The target was a DUF7716 domain-containing protein from the Microgenomates group.

Target sequence: MNNQLLSLIHILKNTNNFEWDTTLWCQGKKPFAIYTLCSVFRYGLVEGENPQDPQYIQAQENNLKYALNMAAAQDIVSNLKQQKQNITDDDLLNAFNFYMENDAFIDIKLDI

Starting minibinder sequence: SNDLSNFAMEGKDENGKEFSVMVKLDLKTLENLSIIVTKNGKEIEIPLEEEFKKEIKSLMKKAQKADEDEQPEIMEEIMEKLIEYAKEKLKELQ

Computed backbone of the complex, before any changes:
């Protein structure tokens, strides 16, 4: 059984490398951190999924909980790029955490 | 079994240039730690001091015993230490 554990920031900088119909699973609780441990796999989008799925079991073994679908994570990053030309790691993290808390995209000009 | 876990992380050197880090560790034994840095398409295996390996093993043991509220903080500390170690050793190899 292979584990691919990724930092949250790695995922946010590379959202386009993941399929839109996968899901992001994260260790811990909101708000998340730069190096929050995460995994990305296809699970949790349909009813009746197998609870014995190896990637789901691996997520449980590492205390990862479903956070967000990848399509939404891709939208968060795309939306942020429309607002600011030079995106920092903190910009990505703040946009992600804002979305997780508010179910809405951050508006960085209002965060003055 | 050989259940090596891969951790992918991102770091920045002193000049703000990005590098990526692949860490491998056996999560059952906490042995076989390896760190590979990729920068400008080149892979560099970071030499590991025994004292550092012991420190990471100790922190990982602490993280594995921690509850769900504490574990993420300890894991963040571990990841930061791995990144900073890789950054410093990369500097020495240049």
């Amino acid at each position: 059984m292979n584990n691919q554990l990724l930092s949250l920031i790695h995922i946010l900088k590379n959202t386009n490398n993941f399929e839109w119909d996968t899901t992001l699973w994260c260790q811990g609780k909101k708000p998340f951190a730069i190096y929050t441990l995460c995994s990305v796999f296809r699970y949790g989008l349909v009813e009746g999924e197998n609870p014995q799925d190896p990637q789901y079991i691996q997520a449980q073994e590492n205390n990862l909980k479903y956070a967000l679908n990848m399509a939404a994570a891709q939208d968060i990053v795309s939306n942020l790029k429309q607002q600011k030309q030079n995106i920092t790691d903190d910009d990505l993290l703040n946009a992600f955490n804002f979305y997780m808390e508010n179910d809405a995209f951050i508006d960085i000009k209002l965060d003055i | 079994s050989n259940d090596l876990s891969n951790f992918a992380m991102e770091g920045k050197d002193e000049n703000g240039k990005e590098f990526s880090v692949m860490v491998k560790l056996d999560l059952k034994t906490l042995e076989n730690l390896s760190i590979i840095v990729t920068k400008n398409g080149k892979e560099i295996e970071i030499p590991l001091e025994e004292e550092f390996k012991k420190e990471i093993k100790s922190l990982m043991k602490k993280a594995q015993k921690a509850d769900e509220d504490e574990q993420p903080e300890i894991m963040e500390e571990i990841m930061e230490k791995l990144i900073e170690y890789a950054k410093e050793k990369l500097k020495e190899l240049q």

Nothing here was measured: every structure and every effect on binding came from a computational prediction.

Following E10D and P72A, the target was predicted to be bound better than by the starting design. On the binder's first strand, the shorter Asp10 still hydrogen-bonded to and lay against target His10, but gave up a backbone hydrogen bond to target Tyr35. On the second helix, Ala72 kept the proline's contact with target Gln27 and lost that with Gly28. Nearby, binder Glu68, Asp69 and Met75 gained packing against target Asn63, Lys29 and Gln27, respectively. Removing a rigid proline may have let the helix settle, although neither substitution was tested alone. This mutant became the template, the best design so far and the basis for further substitutions.

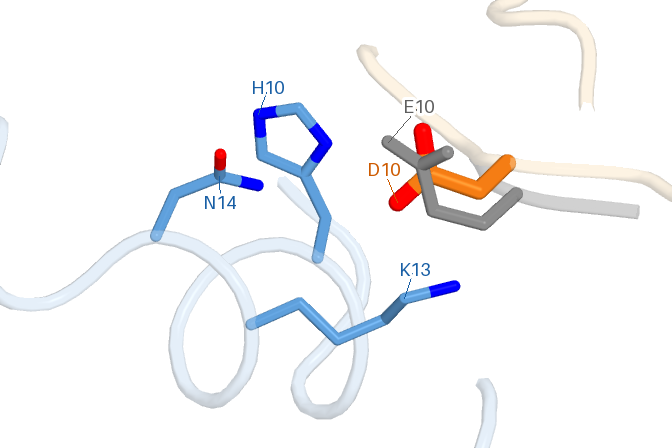
E10D is shown with target His10, Lys13 and Asn14, with the old side chain in gray, the new one in orange and target residues in blue. These views use one predicted model apiece and draw its polar contacts as dashes; a bond that most other predictions lack is treated as absent in the text.

Binding-wise, the E18G and E76D mutant was predicted to be severely impaired. In the template, Glu18 on the second strand formed a salt bridge with target Lys13, while also lying near the like-charged target Asp89. Binder Glu76 only grazed target Ala33, Tyr35 and Thr36. The mutant could not be placed reliably on the target. Glycine removes the charge and tends to destabilize strands, a plausible cause, but E76D may have contributed. Both were discarded.

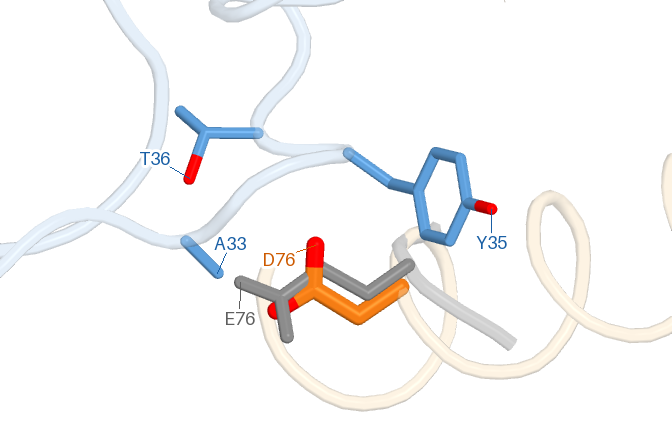
E76D is shown with target Ala33, Tyr35 and Thr36.

When it came to S5Q, modelled binding got better. Binder Ser5, on the first strand, had hydrogen-bonded to target Gln58. Glutamine instead bonded to the backbone of target Asn3 and rested against Leu5. Its longer reach probably outweighed the loss of packing between binder Asp69 and target Lys29. S5Q was carried forward.

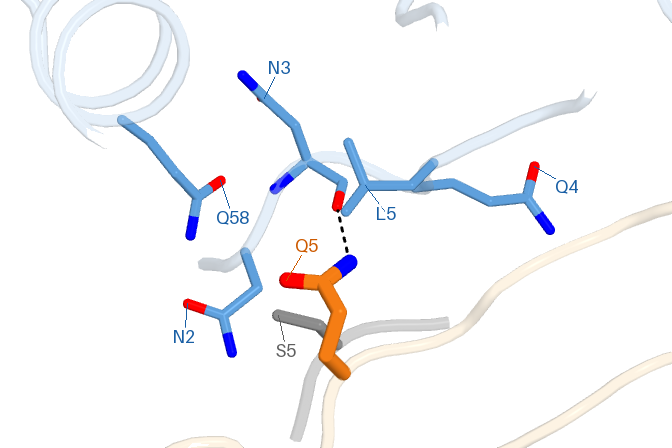
S5Q is shown with target Asn3, Leu5 and Gln58.

Engineered into the template, F7Q greatly loosened predicted binding. The ring of binder Phe7, also on the first strand, had lain against target Leu5 and Leu37, and with glutamine no dependable complex emerged. A polar amide is a poor partner for leucines, so the substitution likely removed a hydrophobic anchor. Phe7 stayed.

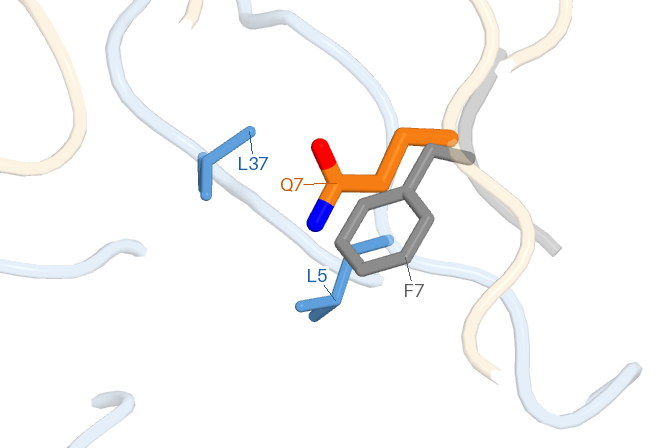
F7Q is shown with target Leu5 and Leu37.

For L4E, the computed effect on binding was favorable. Binder Leu4 had made no consistent contact, and Glu4 merely brushed target Asn3. Binder Gln5 gained packing against that asparagine and Asp69 regained it against target Lys29, while binder Met75 and Met79 lost contact with target Gln27 and Ser7. These mixed shifts did not clearly explain the gain. L4E joined the template.

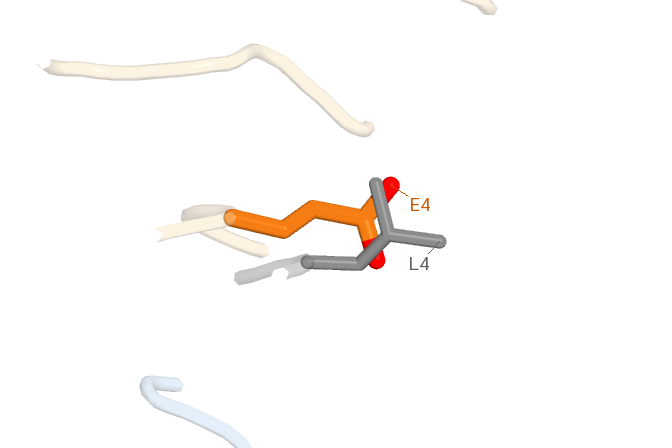
L4E is shown, with no target residue close enough to be drawn.

E80D, when placed in the template, shifted predicted binding sharply for the worse. Glu80, on the binder's second helix, had leaned on target Tyr35, whereas the mutant had no trustworthy binding geometry. Aspartate keeps the charge but is a methylene shorter and less suited to helices, so reach or helix stability may have suffered. It was not kept.

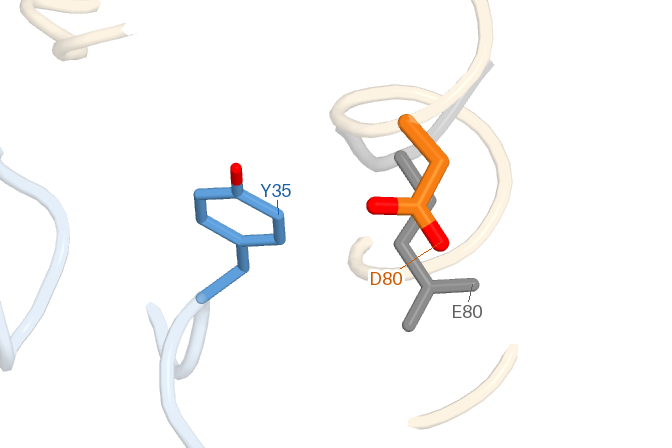
E80D is shown with target Tyr35.

Following Q64E, the target was expected to be bound far worse than by the template. Position 64 lay on the binder's first helix, where neither glutamine nor glutamate made lasting contact with the target. The contacts offered no explanation, and Gln64 was retained.

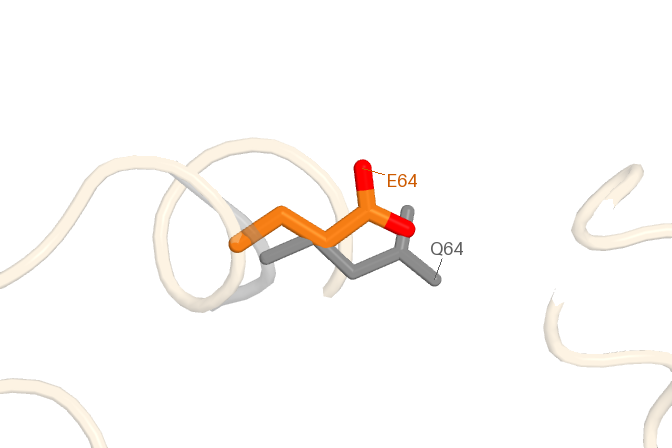
Q64E is shown, with no target residue near enough to appear.

In binding terms, the D10P and E80I mutant was modelled as heavily impaired. Binder Pro10 touched target Ile9 and His10 but lacked the aspartate's hydrogen bond to His10, while binder Ile80 still met target Tyr35. Hydrogen bonds from binder Gln5 to target Asn3 and from binder Glu76 to target Thr36 also disappeared. Proline has no backbone NH and fits strands poorly, making it a natural suspect, but its effect was not separated from that of isoleucine. Neither was adopted.

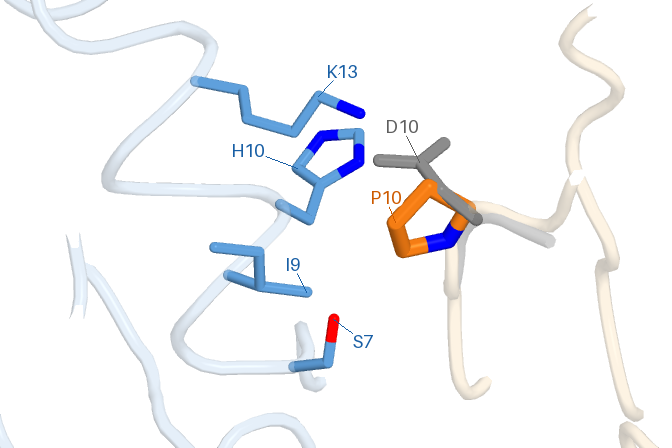
D10P is shown with target Ser7, Ile9, His10 and Lys13.

As for E80Q, predicted binding stayed about where it was. Binder Gln80 lay against target Tyr35 just as glutamate had. Read beside E80D, this suggested that side-chain length mattered more here than negative charge. The template kept Glu80.

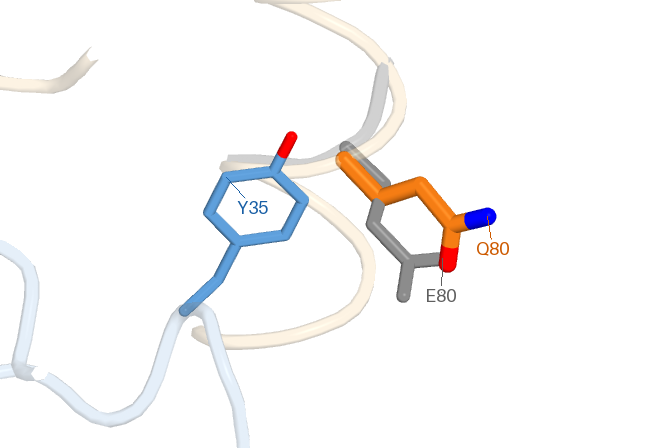
E80Q is shown with target Tyr35.

Built into the template, N6S tightened modelled binding. Both residues at binder position 6 made backbone-to-backbone hydrogen bonds with target Asn3 and Leu5, as paired strands do. Serine lost the asparagine's packing against target Gln4, so the contacts alone did not account for the gain. Serine is generally more comfortable in a strand, which may have helped. N6S was carried forward.

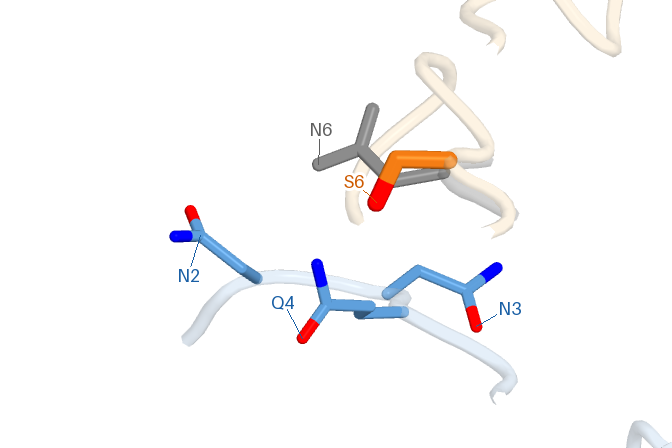
N6S is shown with target Asn2, Asn3 and Gln4.

For A8I with M9L, the predicted effect was favorable. Binder Ile8 preserved the alanine's backbone bonds to target Leu5 and Ser7 and added packing against Gln4, Leu6 and His10. Binder Leu9, like the methionine, only skimmed target Ser7. Binder Asp10 gained a salt bridge to target Lys13 and a backbone hydrogen bond to Tyr35, while binder Gln5 slipped off target Leu5. Isoleucine suits strands and offers more nonpolar surface than alanine, though the pair left each substitution's share uncertain. Both entered the template.

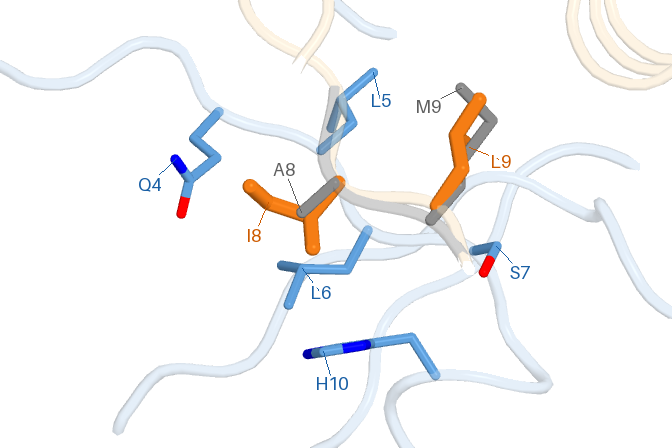
A8I and M9L are shown with target Gln4, Leu5, Leu6, Ser7 and His10.

E18D and M22K, when placed together on the template's second strand, left computed binding roughly where it was. Binder Asp18 held the salt bridge to target Lys13 and no longer sat near target Asp89, but binder Lys12 now came close to the like-charged Lys13. One repulsion may have replaced another. Binder Lys22 lost the methionine's faint contact with target Gln4. The pair was set aside.

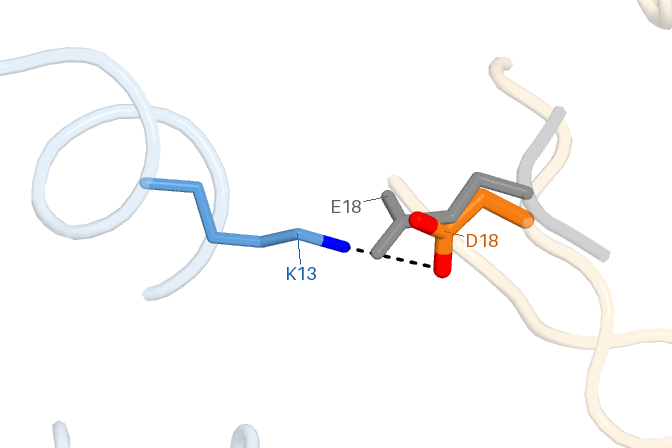
E18D is shown with target Lys13.

Following I8S, the target was predicted to be bound worse than by the template. Binder Ser8 kept the backbone pairing and hydrogen-bonded to target Gln4, but the packing against Gln4, Leu6 and His10 vanished, as did the salt bridge from binder Asp10 to target Lys13. A new hydrogen bond apparently could not replace the surface that isoleucine covered. Ile8 remained.

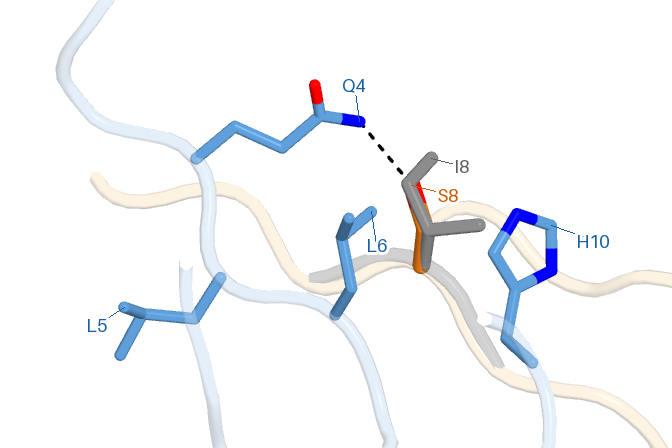
I8S is shown with target Gln4, Leu5, Leu6 and His10.

Binding-wise, the single M22K mutant was essentially unchanged in the prediction. Again the binder lost only a glancing contact with target Gln4, which seemed dispensable. This also implied that E18D had been close to neutral in the earlier pair. The template kept Met22.

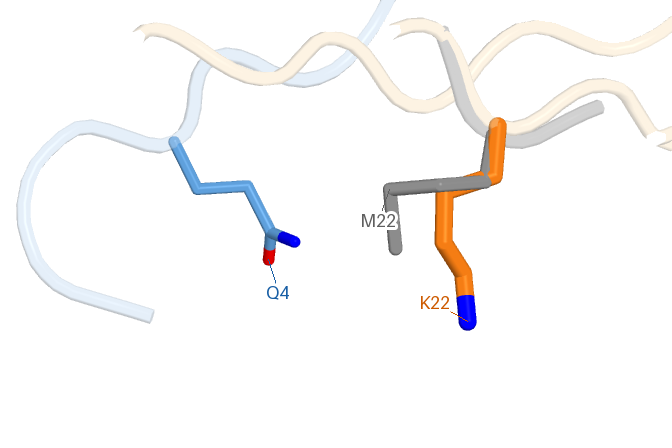
M22K is shown with target Gln4.

When it came to D10V with I83Q, modelled binding got much worse. Binder Val10 rested against target His10 and Lys13, but without the aspartate's salt bridge or its hydrogen bonds to target His10 and Tyr35. On the second helix, Gln83 kept the isoleucine's packing against Tyr35 and added a hydrogen bond to it. Binder Gln5 and Glu76 gained packing, while binder Lys12 approached target Lys13. As with D10P, lost polar contacts at position 10 were a plausible cause, but a second substitution clouded the reading. Both were dropped.

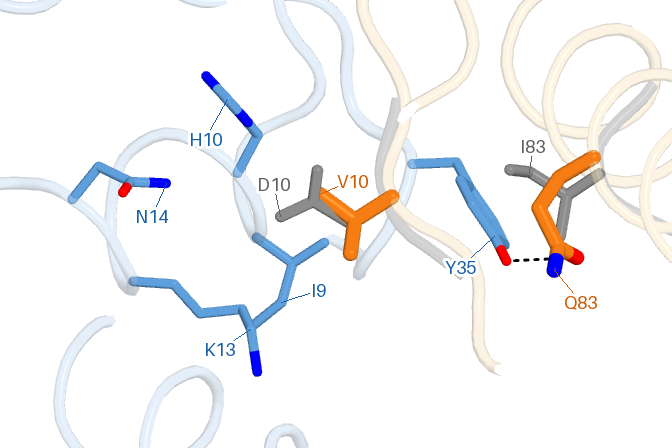
D10V and I83Q are shown with target His10, Lys13 and Tyr35.

Introduced into the template, Q5Y preserved predicted binding. Binder Gln5 had touched and hydrogen-bonded to target Asn3. Tyrosine spread across target Asn3, Leu5, Gln58 and Asn62, and bonded to Asn62 instead. Broader packing seemingly balanced the bonds given up, and Gln5 was retained.

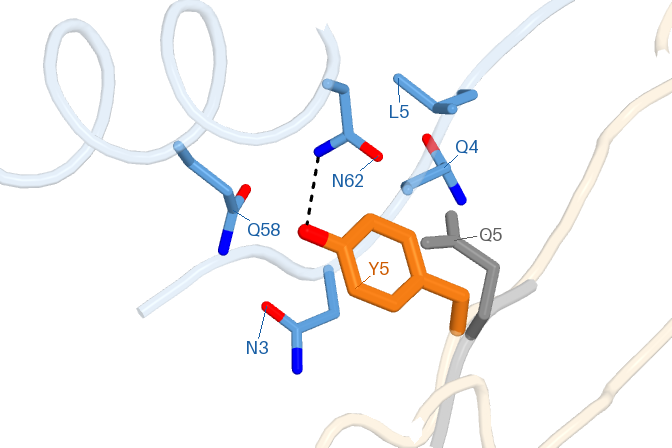
Q5Y is shown with target Asn3, Leu5, Gln58 and Asn62.

For E18D with E80K, the computed effect on binding was about neutral. Binder Asp18 again paired with target Lys13 and avoided Asp89, with binder Lys12 drawing near Lys13. Binder Lys80 still lay against target Tyr35 despite the reversed charge, supporting the idea that this ring needed a long side chain beside it. The template did not change.

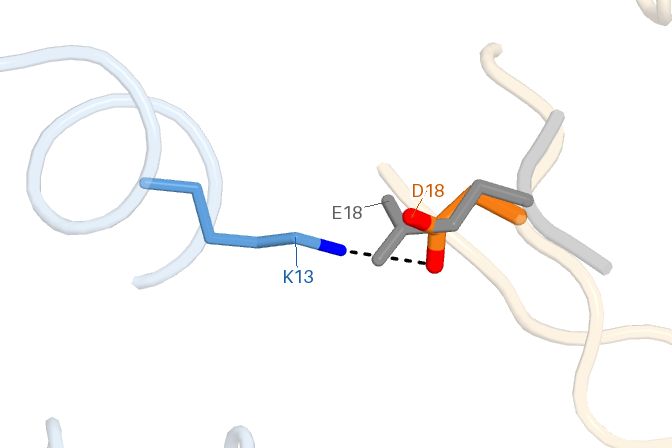
E18D is shown beside target Lys13.

K12A, when placed in the template, left expected binding about where it was. Lys12, on the binder's first strand, had made marginal contact with target Asp89, and alanine made no steady contact. The salt bridge from binder Asp10 to target Lys13 was lost at no evident cost, hinting that I8S had suffered mainly from lost packing. K12A was not adopted.

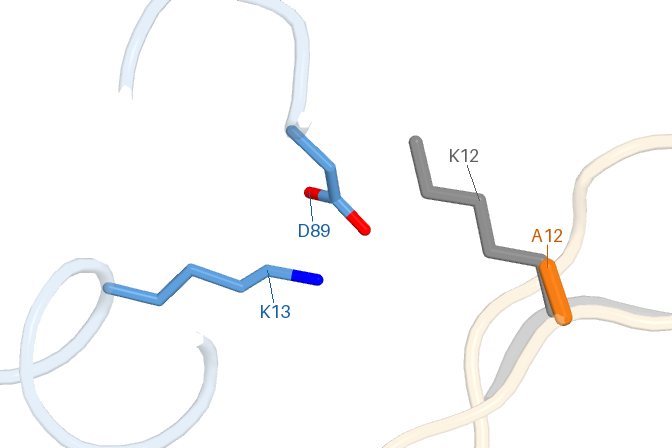
K12A is shown with target Lys13 and Asp89.

The best design overall was the template reached with A8I and M9L, which also carried L4E, S5Q, N6S, E10D and P72A. It was predicted to bind far better than the starting design, with a confidently modelled interface.

Final sequence: SNDEQSFILDGKDENGKEFSVMVKLDLKTLENLSIIVTKNGKEIEIPLEEEFKKEIKSLMKKAQKADEDEQAEIMEEIMEKLIEYAKEKLKELQ

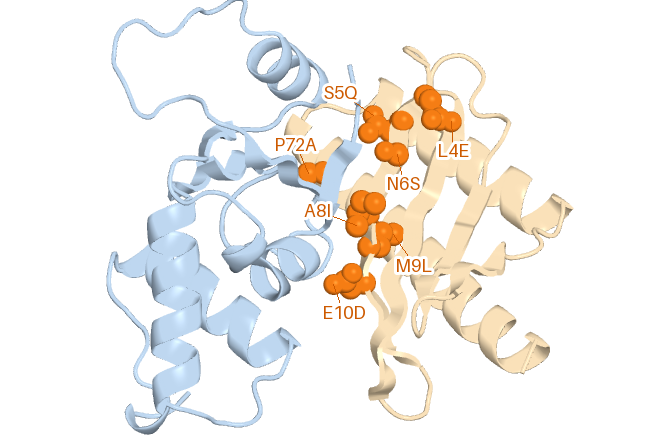
The final complex is shown with the target in pale blue, the binder in pale orange and side chains that differ from the start as orange spheres.

The predictions favored a binder whose first strand paired, through the backbone of positions 6 and 8, with target Asn3, Leu5 and Ser7. Along that strand they preferred glutamate over leucine at 4, a long hydrogen-bonding residue at 5, serine over asparagine at 6, phenylalanine at 7 against target Leu5 and Leu37, and a branched hydrophobic residue at 8. The best models also had aspartate at 10 bonding to target His10 and an acidic residue at 18 facing target Lys13.

On the binder's second helix, the favored design set Glu68 and Asp69 against target Lys65 and Lys29, Ala72 against target Gln27, and Glu76 against target Thr36. Binder Met75, Met79 and Ile83 covered the target's Tyr35 and Leu37 patch, helped by a long side chain at 80 whose charge mattered little. Binder positions 12 and 22 tolerated the changes tried. The predictions argued against glutamine at 7, serine at 8, glutamate at 64 and aspartate at 80. On the weaker evidence of paired substitutions, they also counselled caution with proline or valine at 10, glycine at 18, aspartate at 76, isoleucine at 80 and glutamine at 83.